Fitting a helical minibinder to a Uma2 family endonuclease

A surface that mixes oily side chains with charged ones poses a chemical problem: a binder has to cover the former without stranding the latter away from water. The target here, a Uma2 family endonuclease from Roseburia sp. 1XD42-69 (possibly a single domain of it), offered such a surface where a helix met a set of strands. All structures and binding effects below were computed, not measured.

Target sequence: MYPAPGYQHRIINSNIHTKIKTGLKDSICLVTMENLDFKYHPDVNDDYVCSDIMVICDRKYLKGGTYSGVPKFIAETLSPSSARRDRREKKDIYEAAGVEEYWIVTPHGSLEIYYLQDGRYILEQGYVLQEDKEDEDYKSFLRISRYM

Starting minibinder, 75 residues: SEEAAERFERDEFRLIVYALLRFFIRSENYKAAKETFEELKEIQEKYPMPDFEKAFKRVERNYERLKKKAEEEAQ

The binder's first helix lay across the site, reaching target I12, I16 and I20 on the helical side and F73, W103 and Y127 on the strands. Its second helix sat by target K19 and G23.

1. D11E, applied to the starting design, yielded a looser predicted binder. On the first helix, D11 had only grazed target L129, and with glutamate the complex could not be modelled confidently. The replacement kept the charge and added one methylene, and so faint an original contact did not explain the loss. The starting design remained the incumbent.

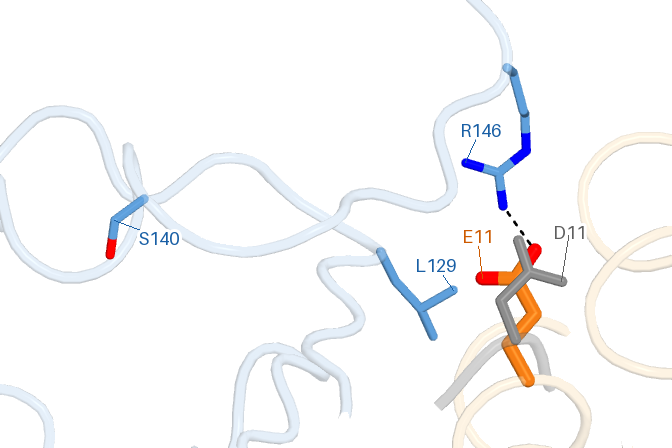
Binder D11E near target L129, S140 and R146, with the old side chain in gray, the new one in orange and target residues in blue. In every panel, a dashed line is a polar contact in that particular model; the description keeps to bonds found in a majority of the models.

2. The replacement E12Q strengthened predicted binding. Glutamate at this first-helix position had rested against target I12. Glutamine kept that contact, added one with P107, and hydrogen bonded to the backbone of T106 and P107. An amide can donate hydrogen bonds to backbone carbonyls, as a carboxylate cannot, and is cheaper to bury beside an isoleucine, so either property may have helped. This mutant became the incumbent.

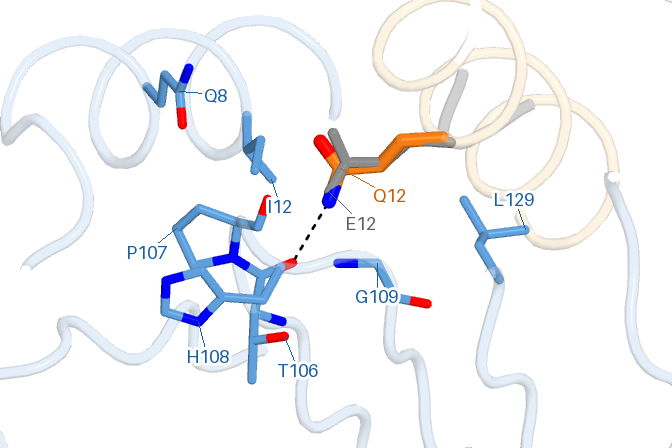
Binder E12Q with target I12, T106, P107 and H108.

3. With M49V, the hold on the target was expected to stay about the same. The methionine, in a binder loop, had leaned on target S140 and F141, whereas the shorter valine just brushed S140 and L142. Binder Q12 also lost touch with P107. These contacts apparently counted for little, and the incumbent stood.

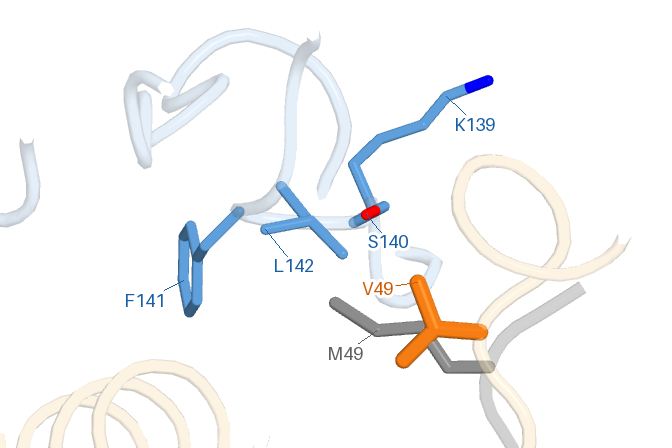
Binder M49V beside target S140, F141 and L142.

4. The F13A mutation spared predicted affinity. The first-helix phenylalanine had covered target N15 and K19, while alanine made no lasting contact. Elsewhere, binder R7 gained a salt bridge to target D135 and binder D11 a hydrogen bond to Y138, as binder L20, F24 and M49 lost some packing. Either the changes balanced or a ring against polar neighbors was worth little. The replacement was not kept.

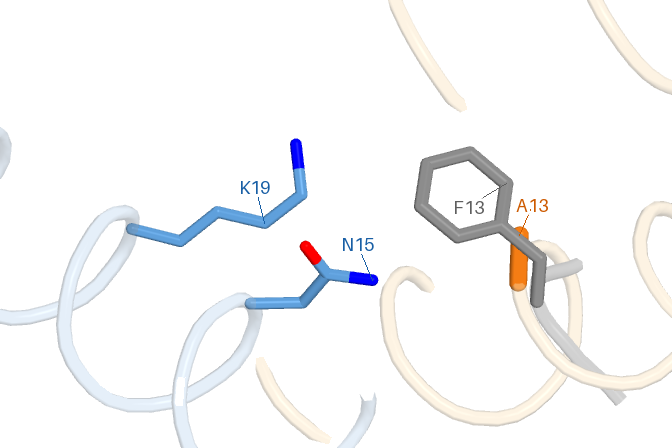
Binder F13A with target N15 and K19.

5. E39K gave a far looser binder in the model. From the second helix, E39 had formed a salt bridge with target K19. Lysine found no steady partner, and its positive charge would plausibly have repelled K19. Other contacts went too, including binder F13 against K19 and the salt bridge between binder R26 and target E101. The incumbent kept its glutamate.

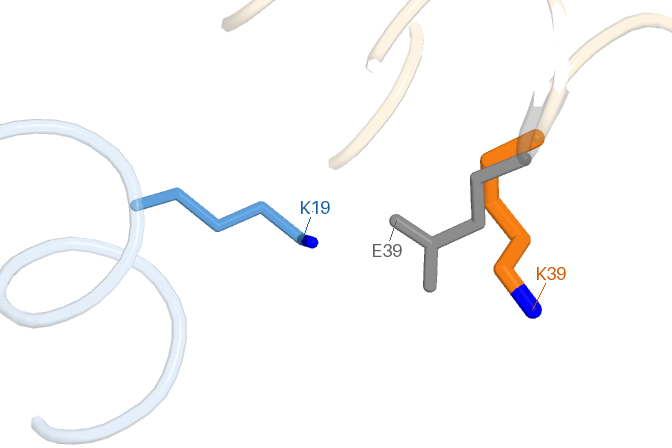
Binder E39K and target K19.

6. Making A32E in the binder sharply weakened predicted binding. A32, on the second helix, had sat directly against target G23, and the mutant had no reliable docked structure. Glycine lets a neighboring helix approach closely, which probably left too little room for glutamate. The alanine stayed.

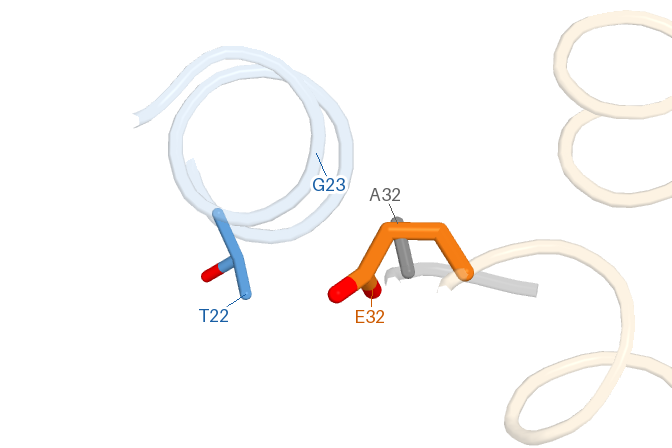
Binder A32E beside target T22 and G23.

7. When F23Y was applied, predicted binding persisted essentially unchanged. Tyrosine lay against target F73 from the first helix just as phenylalanine had, although binder M49 lost its contact with F141. The ring seemed to be what mattered, with the hydroxyl tolerated but unrewarded. The incumbent was retained.

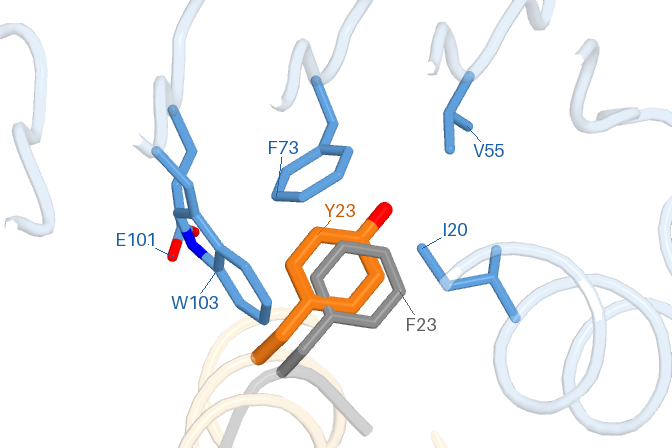
Binder F23Y among target I20, F73, E101 and W103.

8. The A32Y mutation severely compromised predicted affinity. Alanine's close contact with target G23 gave way to a complex that could not be placed with confidence. An acidic side chain and a neutral aromatic one had now both fared badly here, pointing to size as the likely shared problem. The mutant was dropped.

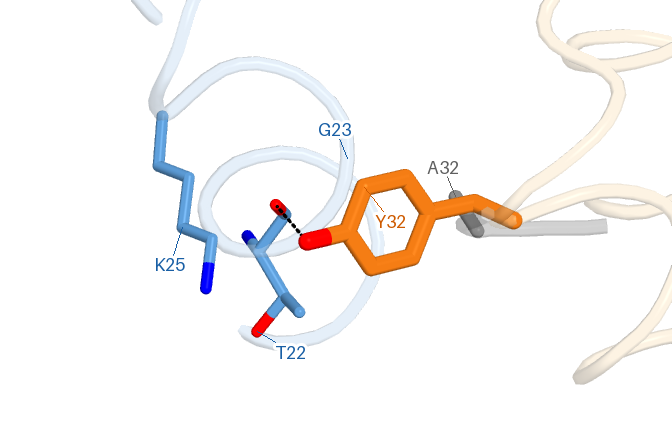
Binder A32Y with target T22, G23 and K25.

9. F23I, made in the incumbent, yielded a much looser predicted binder. Phenylalanine had met target F73, but with isoleucine no dependable binding arrangement emerged. Since tyrosine had been tolerated, being hydrophobic was apparently not enough. A short, branched side chain probably lacked the reach and flat face of a ring. F23 stayed.

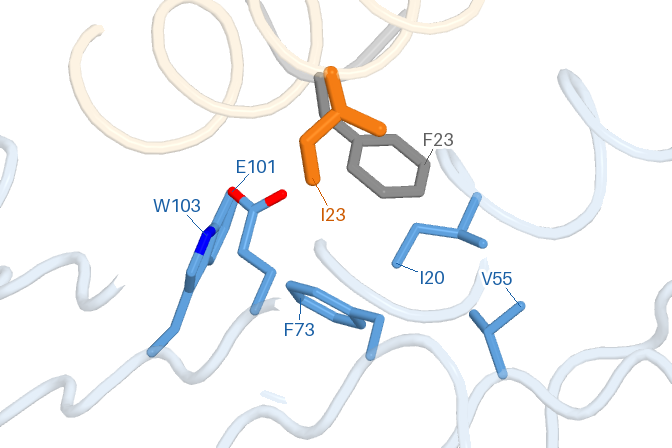
Binder F23I among target I20, F73, E101 and W103.

10. The replacement E9N left computed binding about as it was. On the first helix, glutamate had only skimmed target Y7 and Q8. Asparagine hydrogen bonded to Q8, while binder F8 lost contact with L129 and binder Q12 with P107. A hydrogen bond at an exposed edge competes with water, so any gain may have been small or offset. The incumbent held.

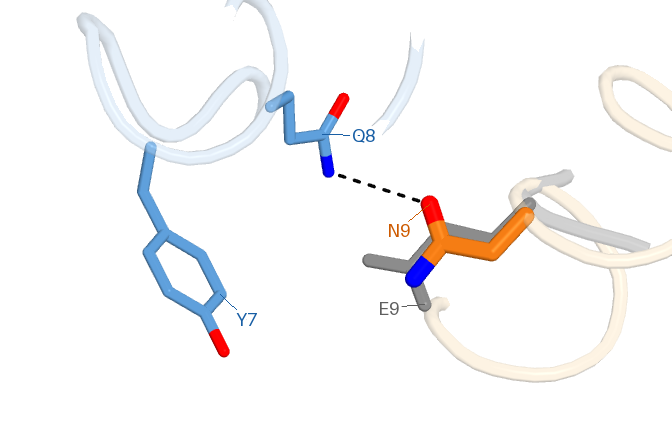
Binder E9N near target Y7 and Q8.

11. With L20A, binding was predicted to strengthen greatly. Leucine, midway along the first helix, had pressed against target I16, K19, I20 and W103, whereas alanine only grazed the last three. Its neighbors shifted: binder I16 gained target N15, R22 gained I113, and F24 gained L24. Meanwhile binder I16 left target I12, and Q12 lost its packing and hydrogen bond with P107. The leucine may have been a wedge, whose removal let the helix settle better. A side chain that touches many residues is not necessarily a good fit. This mutant, carrying E12Q and L20A, became the incumbent.

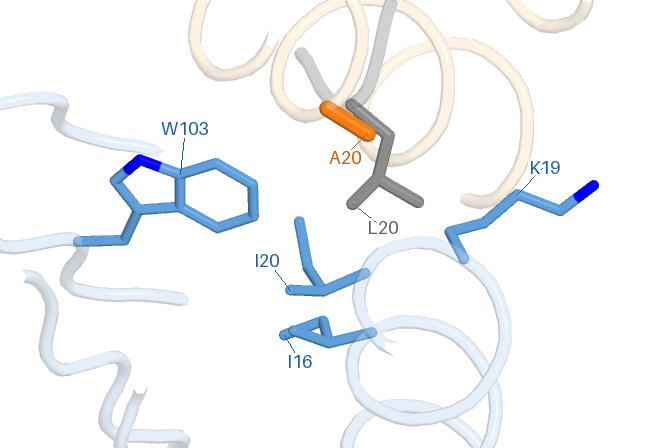
Binder L20A facing target I16, K19, I20 and W103.

12. The F13Y mutation had little effect on predicted affinity. Tyrosine preserved phenylalanine's contacts with target N15 and K19 and added a hydrogen bond to K19. Together with the earlier alanine result, this suggested that the position contributed little however it was filled. The replacement was not carried forward.

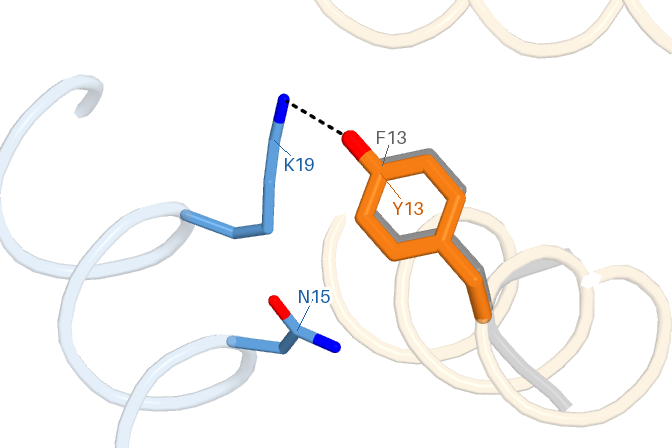
Binder F13Y with target N15 and K19.

13. R26I produced a looser predicted binder. Near the end of the first helix, arginine had both lain against target Y115 and formed a salt bridge with E101. Isoleucine kept only the Y115 contact, so the missing charge pair was the likely cost. The incumbent kept R26.

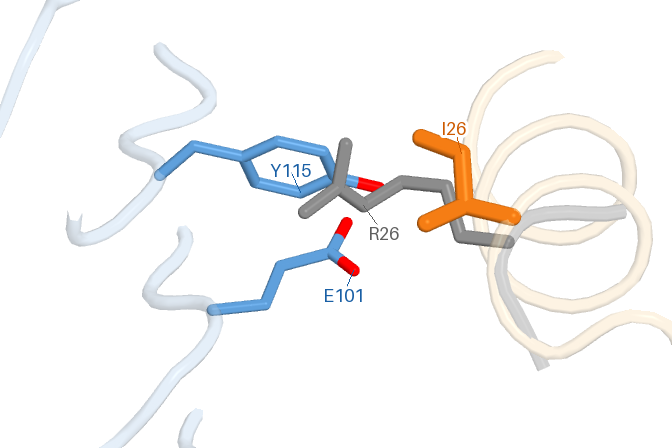
Binder R26I with target E101 and Y115.

14. Introducing A55L left modelled binding much the same. From the third helix, alanine had scarcely reached target Y127, while leucine settled against both Y127 and I144. Binder A4, R7 and D11 picked up contacts around target Y138 and S140, but binder R22 lost I113. The extra contacts brought no clear net benefit, and the incumbent stayed.

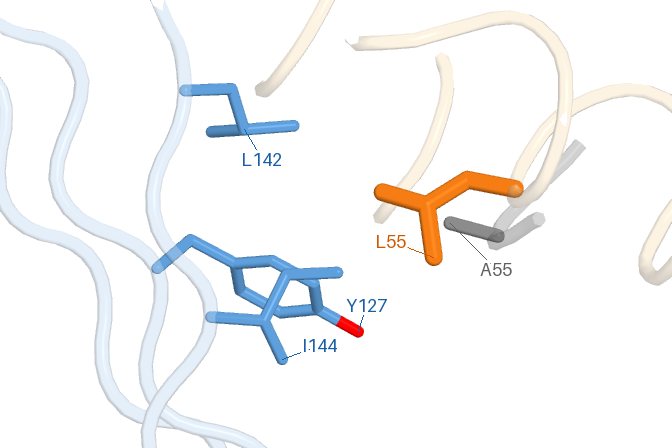
Binder A55L beside target Y127, L142 and I144.

15. When A4Y was applied, the grip on the target was predicted to remain about equal. Alanine, near the start of the first helix, had made no lasting contact, whereas tyrosine reached target F141. An aromatic contact so far out on the rim was perhaps too exposed to add much. It was not adopted.

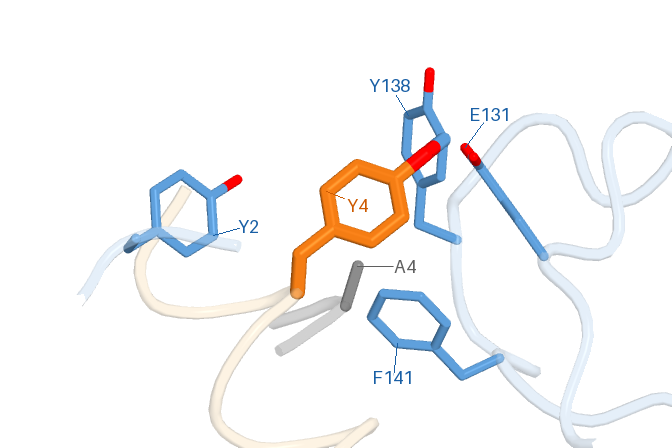
Binder A4Y near target Y138 and F141.

16. The E39A mutation compromised predicted affinity. Alanine gave up the salt bridge to target K19 and made no steady contact of its own, and binder I16 regaining target I12 did not make up for it. The loss was milder than with lysine, though measured against a different incumbent in the calculations. That fitted the idea that removing an attraction hurt and reversing the charge hurt more. E39 was retained.

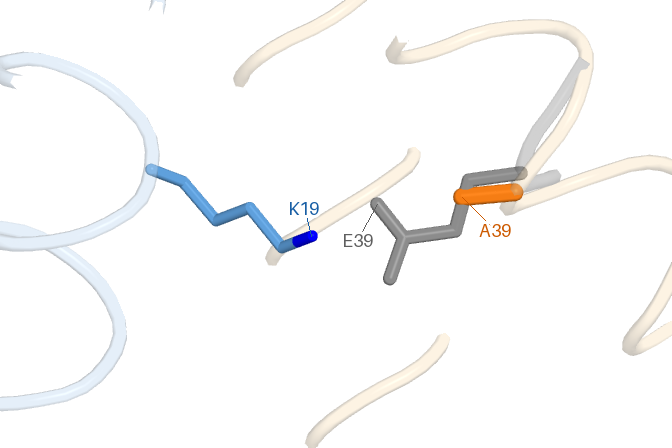
Binder E39A and target K19.

The best design overall carried E12Q and L20A. It was predicted to bind far better than the starting design, with a confidently modelled interface.

Final sequence: SEEAAERFERDQFRLIVYAALRFFIRSENYKAAKETFEELKEIQEKYPMPDFEKAFKRVERNYERLKKKAEEEAQ

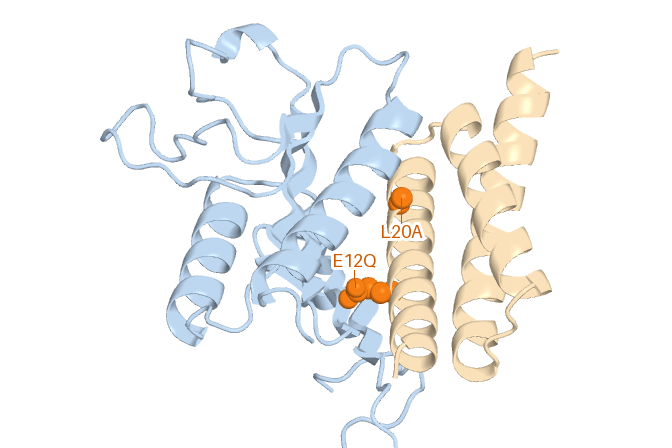
The final complex, with the target in pale blue, the binder in pale orange and the side chains that differ from the start as orange spheres.

For this target, the predictions favored a closely seated first helix with a small residue at binder position 20, facing target I20 and W103. They favored an aromatic ring at 23 against target F73, glutamine over glutamate at 12 beside the T106 backbone, and alanine at 32 over G23. Complementary charges also appeared to carry the interface, with binder R26 paired to target E101 and binder E39 to target K19. Binder F8, L15, I16, Y18, A19 and F24 supplied further packing in the final model, but were never varied.

The changes to avoid, by these predictions, were bulk at 20 or 32, isoleucine at 23, loss of either tested salt bridge (especially by a positive charge at 39) and, for unclear reasons, glutamate at 11. The replacements tried at 4, 9, 13, 49 and 55 made little difference. Fit at the center and matched charges around it seemed to matter more than added contacts at the edges.